Mutating a minibinder against an HxlR family regulator

The target is an HxlR family transcriptional regulator from Actinomycetes, possibly a single domain of the full protein. Its binding site is a largely helical surface of nonpolar side chains with charged residues along the rim. The binder, 64 residues long, lays two helices against it.

Target sequence: MIPDIANVPSACEDDQLKSLLRGLLTTIGDKWTLVVIASLTAGEQRFTTLLRTVDGISHRMLTKTLRDLEHDGLVTRNVHAEVPPRVEYALTPLGRTLLEPINALTHWVDTHGHTVLENRASTS

Starting binder sequence: SKKEEAEKDAEEAVESVLKFVRKIREMLESGKISKKQATRLIILAVTMLLILLEIIEEVEEEED

Predicted starting complex, target first:
Amino acid sequence: MIPDIANVPSACEDDQLKSLLRGLLTTIGDKWTLVVIASLTAGEQRFTTLLRTVDGISHRMLTKTLRDLEHDGLVTRNVHAEVPPRVEYALTPLGRTLLEPINALTHWVDTHGHTVLENRASTS
Amino acid sequence: SKKEEAEKDAEEAVESVLKFVRKIREMLESGKISKKQATRLIILAVTMLLILLEIIEEVEEEED
Repeated sequence: MIPDIANVPSACEDDQLKSLLRGLLTTIGDKWTLVVIASLTAGEQRFTTLLRTVDGISHRMLTKTLRDLEHDGLVTRNVHAEVPPRVEYALTPLGRTLLEPINALTHWVDTHGHTVLENRASTS
Repeated sequence: SKKEEAEKDAEEAVESVLKFVRKIREMLESGKISKKQATRLIILAVTMLLILLEIIEEVEEEED
């Protein structure tokens, strides 16, 4: 179980630690995938909320990331008939299984990331 | 020690990734996801493991 739903989207609140985490996640060419999944922990979110919550992501990259996640079966896109239509994104059951390893990775960075940053600075 | 705490937390993260991999296998075997979907999800799991290895090694440099 996720011990604190409110903290997962902002688990790495330190800007340096956020940058470290994002840099580590770029190794497969789509650095936003895990961050966007984490931002859906609390439930359905609108596109504009995700755009604001995921620091540094562009509209184009969020669109691509959500499309890929939907294709992979990790996210569902729910369209509510309103004026204008309200579109929300939510994790599937498979998508929610990723939250535990993402939270563990984020916790590691939050707890030990300053040591990594210190070591990197001493070797430059 | 910092190294021992980092290793324990990493073991927990690895276990979480392994649980995710087992779920991928179950969904592939049941036909709920395609082979292409499973491949992409396995790549994501491997990426998380590689990140953990990289950052653990960076902590270990202090205690060598």

All structures here are predicted, and each effect comes from comparing computed interfaces, with nothing measured. Every mutant is made from, and judged against, the best design so far, called the working design. Mutations always refer to the binder.

1. F20T replaces a phenylalanine in the first helix that rests against target Thr97 and Leu98. With this mutation in place, the binder is predicted to bind more tightly. Thr20 meets target Pro101 instead, and binder Ala10 and Val17 reach target Trp108 and Pro101, respectively. The smaller side chain probably lets the helix settle closer. F20T is carried forward.

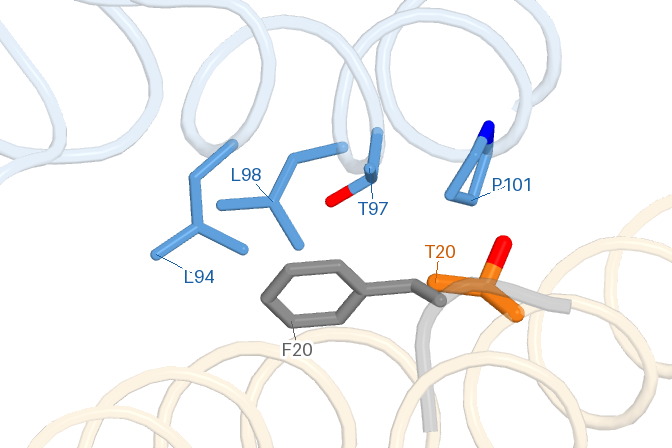
F20T beside target Leu94, Thr97, Leu98 and Pro101, with the old side chain gray, the new one orange and target residues blue. Dashes in these pictures mark polar contacts in a single prediction; the text follows the consensus of the predictions, so the two can differ.

2. A13T and I55L alter one helix each. Ala13 touches target Ala104, while Ile55 touches target Leu24 and Trp108. Relative to the working design, the pair strengthens the predicted association. Thr13 hydrogen-bonds to the backbone of Ala104 and reaches target Leu105, while Leu55 stays against Trp108. The added bond may help, but the two effects cannot be separated. Both mutations are kept.

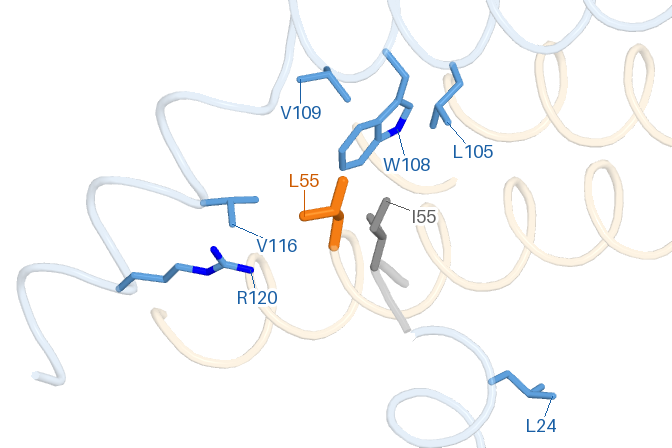
I55L among target Leu24, Leu105, Trp108 and Val116.

3. D9Y removes a first-helix aspartate that hydrogen-bonds to target His112, and I33P removes a loop isoleucine that touches target Leu94. The prediction for this mutant is strongly affinity-reducing. The model cannot place the binder reliably, so no new contacts can be read. Tyrosine may disrupt the pairing with histidine, or proline may distort the loop. Neither is kept.

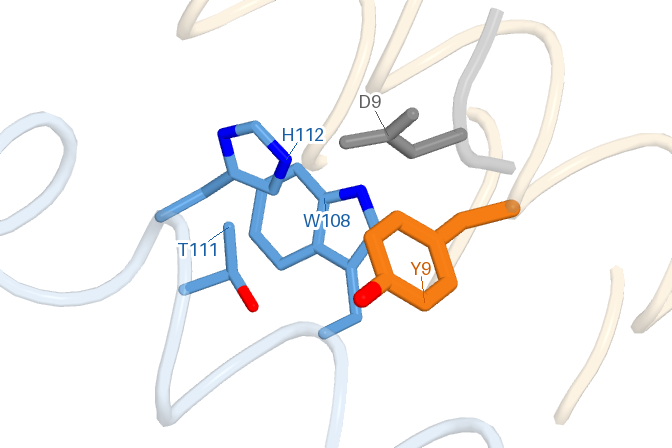
D9Y near target Trp108, Thr111 and His112.

4. K19R, L41Y and E54F come together. Lys19 forms a salt bridge with target Glu100; in the second helix, Leu41 touches target Leu74, Leu94 and Leu98, and Glu54 pairs with the binder's own Arg22. The combination compromises predicted affinity. Arg19 keeps the bridge, Tyr41 trades Leu74 for a hydrogen bond to target Thr97, and Phe54 meets target Leu24 and Ile28. Binder Thr20, Ile33 and Thr47 lose contacts, suggesting that one or both rings displace the binder. The mutant is discarded.

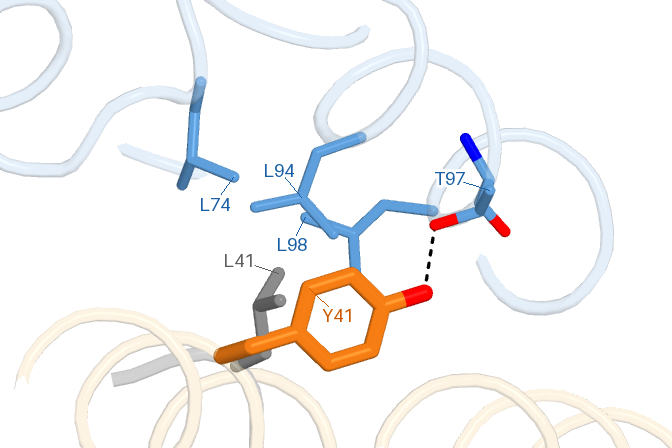
L41Y among target Leu74, Leu94, Thr97 and Leu98.

5. K19R is now combined with M48I and E54I. Lys19 and Glu54 have the partners just described, and Met48 lies among target Leu34, Leu98, Pro101, Ile102 and Leu105. With these mutations, the binder is expected to bind more tightly. Arg19 again bridges to Glu100, Ile48 retains the methionine's partners except Leu98, and Ile54 grazes target Leu24 and Ile28. Compact hydrophobic side chains plausibly suit this nonpolar surface, though no mutation can be credited alone. All three join the working design.

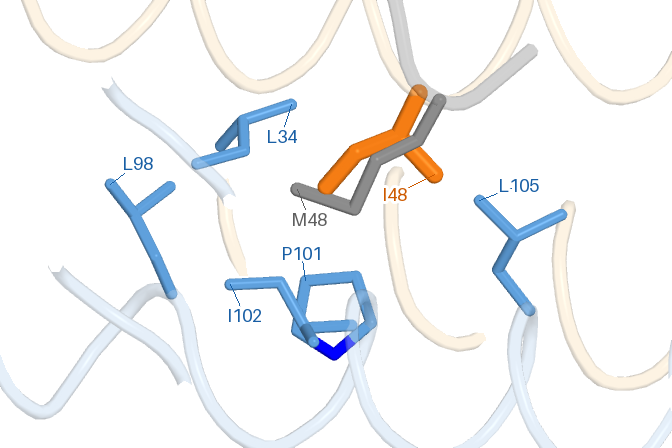
M48I among target Leu34, Leu98, Pro101, Ile102 and Leu105.

6. D9R and E58Q change two acidic residues. Asp9 hydrogen-bonds to target His112; Glu58, at the end of the second helix, touches target Val116, bonds through the backbone with Asn119 and forms a salt bridge with Arg120. The pair weakens the modelled association. Arg9 leaves His112 for target His107 and Trp108, and Gln58 reduces the bridge to a hydrogen bond. Either loss could matter, and neither mutation is kept.

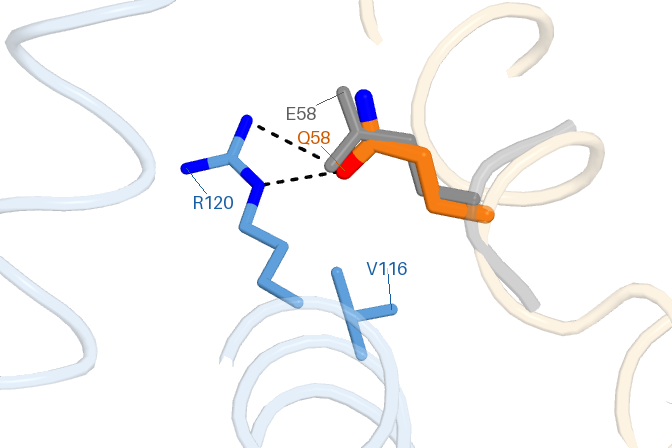
E58Q beside target Val116 and Arg120.

7. E58A alone shortens the glutamate that pairs with target Arg120. Its predicted effect is affinity-neutral. Ala58 loses the salt bridge but retains target Val116 and Asn119. The bridge thus appears dispensable, which makes D9R the likelier cause of the previous result. The working design keeps Glu58.

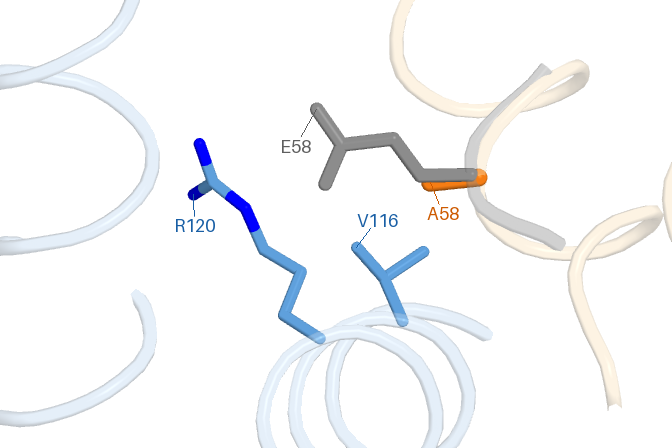
E58A beside target Val116 and Arg120.

8. A10G, L52H and L55I all border target Trp108. Ala10 only brushes it, Leu52 also touches target Leu105, and Leu55 also touches target Leu20, Leu24 and Val116. Together the mutations compromise computed affinity. Gly10 remains marginal, His52 makes only faint contact, and Ile55 loses Leu24. A polar ring probably fits this hydrophobic patch poorly, and glycine can destabilize a helix. None is retained.

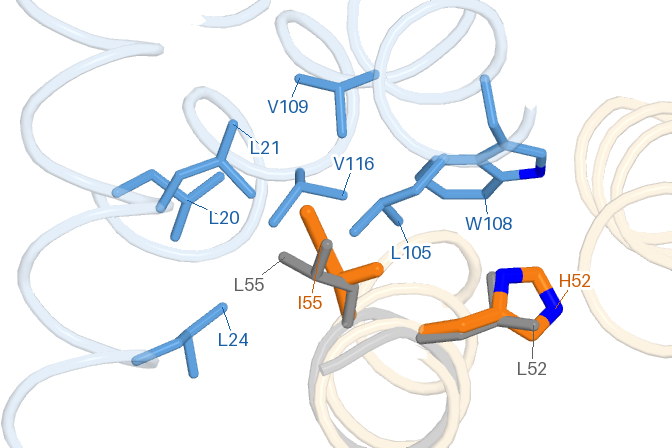
L55I and L52H near target Leu20, Leu24, Leu105, Trp108 and Val116.

9. K2R changes a lysine at the start of the first helix that just grazes target Thr115. The mutant is predicted to bind about as before. Arg2 gains a salt bridge with target Glu118, but such pairs at an exposed edge probably add little, since water competes for both charges. The working design is unchanged.

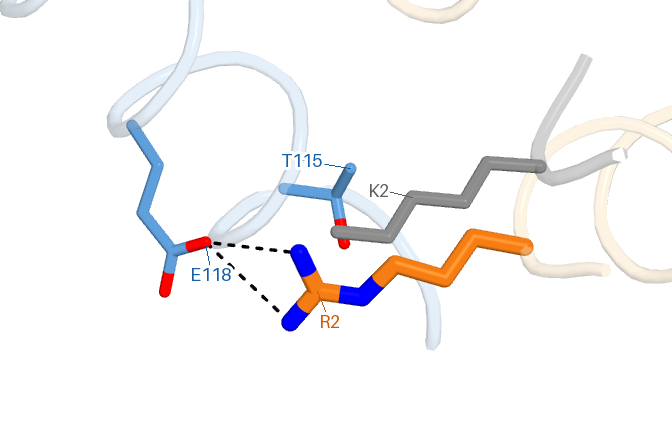
K2R near target Thr115 and Glu118.

10. I51V trims a second-helix residue lying against target Leu25, Ile28 and Leu105. Relative to the working design, it barely alters the predicted association. Val51 exchanges Ile28 for target Leu24, so this nonpolar patch seems to accept either branched side chain. Ile51 stays.

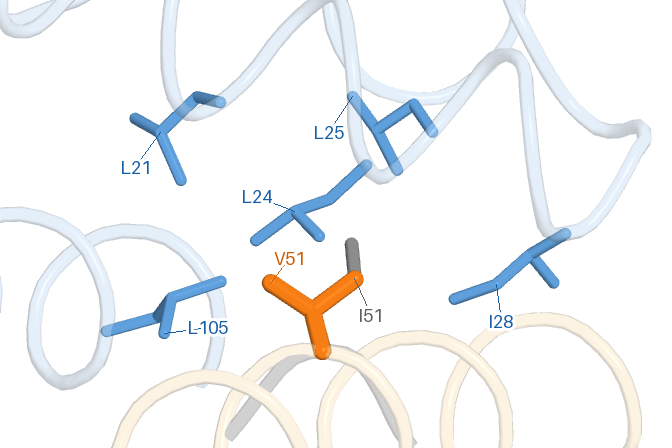
I51V among target Leu24, Leu25, Ile28 and Leu105.

11. S16A accompanies the same I51V mutation. Ser16 touches target Glu100 and Pro101 and hydrogen-bonds to the backbone of Glu100. The pair is modelled as affinity-neutral. Ala16 keeps both neighbors without the bond, and Val51 behaves as before, so the serine hydroxyl appears inessential. Neither mutation is adopted.

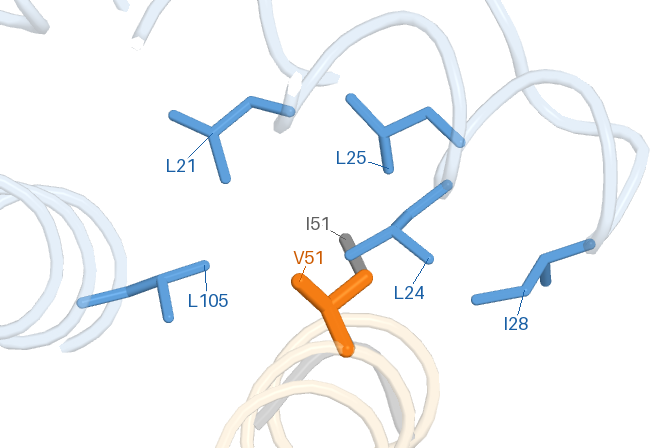
I51V, from the mutant with S16A, among target Leu24, Leu25, Ile28 and Leu105.

12. K2D, E12S and S16T lie in the first helix. Lys2 and Glu12 skim target Thr115 and Ala104, respectively, while Ser16 bonds to target Glu100. These mutations spare predicted affinity. Asp2 still skims Thr115, Ser12 has no lasting partner, and Thr16 loses the bond but adds contact with Ala104. These peripheral positions seem tolerant, and the working design stands.

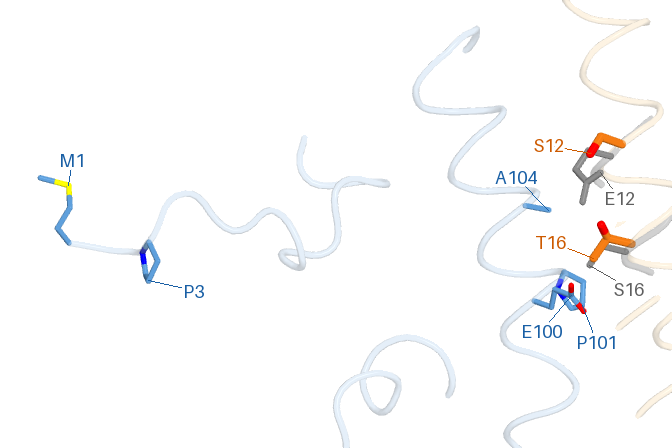
S16T and E12S near target Glu100, Pro101 and Ala104.

13. K2R returns with L41A and I56V. Lys2 grazes target Thr115, Leu41 touches target Leu74, Leu94 and Leu98, and Ile56 touches target Trp108. With all three in place, the binder is predicted to bind more tightly. Arg2 bridges to target Glu118, Ala41 retains only Leu94, and Val56 stays on Trp108. Binder Thr20, Lys23 and Ile24 gain contacts with target Thr97, Glu100 and Leu94, respectively, while binder Gln37 and Thr47 lose some. Since K2R alone was neutral, the smaller side chains may matter more, perhaps by letting the first helix approach. All three are carried forward.

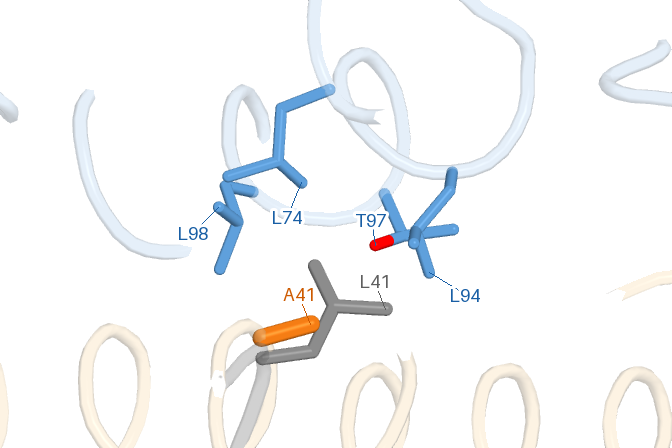
L41A among target Leu74, Leu94, Thr97 and Leu98.

14. S34T changes a loop serine with no persistent target contact. It leaves the computed association essentially unaltered. Thr34 also finds no partner, which presumably explains the indifference. Ser34 stays.

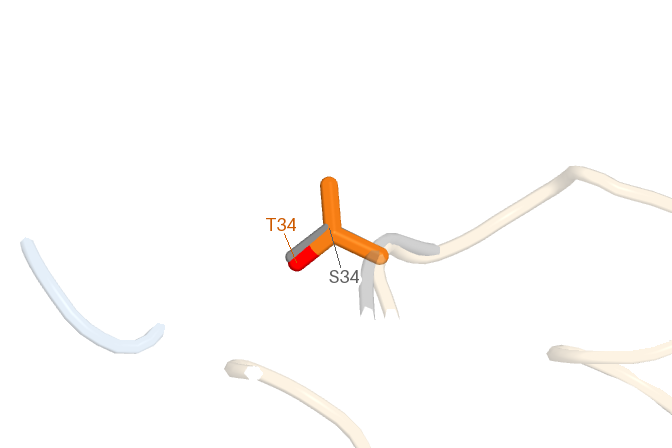
S34T, with no target residue close enough to be drawn.

15. I33V, I51V and E62S shorten three side chains. Ile33 touches target Leu94, Ile51 touches target Leu24, Leu25, Ile28 and Leu105, and Glu62, in the tail, has no regular partner. The prediction is affinity-neutral. Val33 keeps Leu94, Val51 gives up only Leu25, and Ser62 remains free. Enough hydrophobic contact apparently survives, but none of the mutations is adopted.

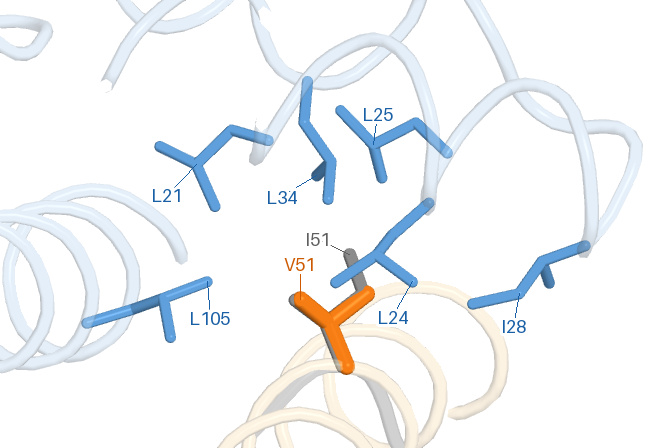
I51V, from the mutant with I33V and E62S, among target Leu24, Leu25, Ile28 and Leu105.

16. V17I enlarges a first-helix valine that lightly touches target Pro101. The mutation spares predicted affinity. Ile17 makes equally faint contact, so the extra carbon probably buries little target surface. Val17 stays.

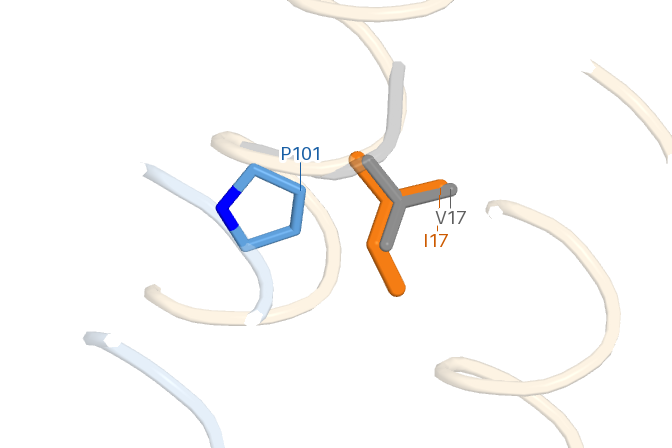
V17I beside target Pro101.

17. L52F replaces the leucine lying against target Leu105 and Trp108. The mutant is predicted to bind more loosely. Phe52 keeps both partners, but binder Thr13, Leu50 and Glu60 lose contacts, and binder Glu12 comes near the like-charged target Glu100. The ring probably shifts the binder; considered with the earlier histidine, this suggests that the site prefers leucine's shape. Leu52 stays.

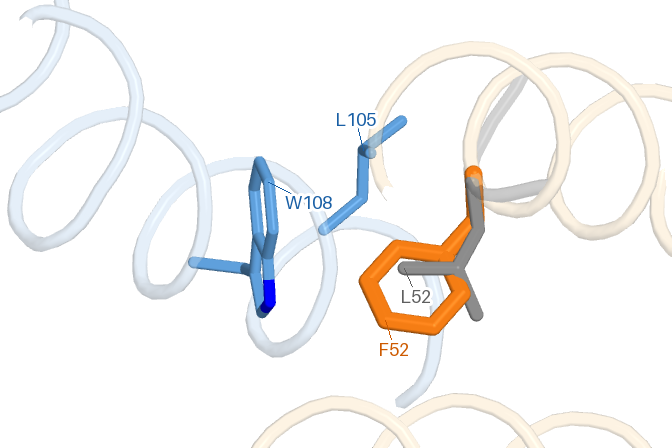
L52F beside target Leu105 and Trp108.

The best design overall is mutant 13, which carries K2R, A13T, K19R, F20T, L41A, M48I, E54I, I55L and I56V. Its interface is modelled with confidence, and it is predicted to bind far better than the starting binder.

Final binder sequence: SRKEEAEKDAEETVESVLRTVRKIREMLESGKISKKQATRAIILAVTILLILLILVEEVEEEED

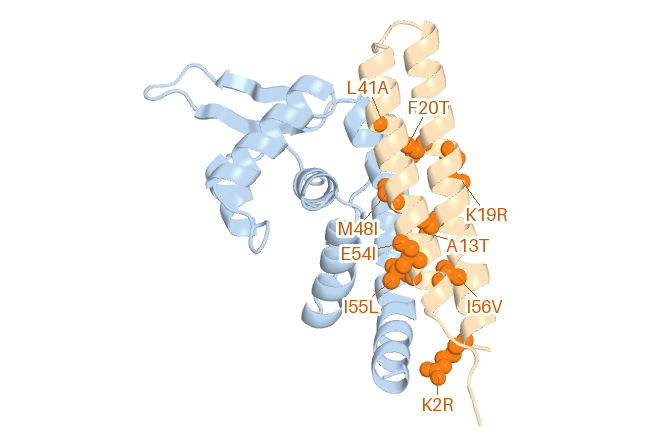
The whole final complex, with the target pale blue, the binder pale orange and side chains that differ from the start as orange spheres.

For this target, the predictions favor an aliphatic face on the binder's second helix. Leu44, Ile48, Ile51, Leu52 and Leu55 cover the patch formed by target Leu24, Leu34, Leu98, Leu105 and Trp108, with valine tolerated at 51. Small residues are favored where the binder meets target Leu94 to Ala104: threonine at 20, supported by a single mutation, and threonine at 13 and alanine at 41, supported only in combinations. Both threonines hydrogen-bond to the target backbone in the final model.

At the rim, the predictions favor keeping binder Asp9 against target His112, although it was never changed alone. Binder Arg19 and Lys23 complement target Glu100, whereas the salt bridges from binder positions 2 and 58 appear optional. The clearest things to avoid are phenylalanine at 20 or 52. Histidine at 52, aromatic rings at 9, 41 or 54, arginine at 9, glycine at 10 and proline at 33 also deserve caution, since each appeared only in combinations predicted to bind less well.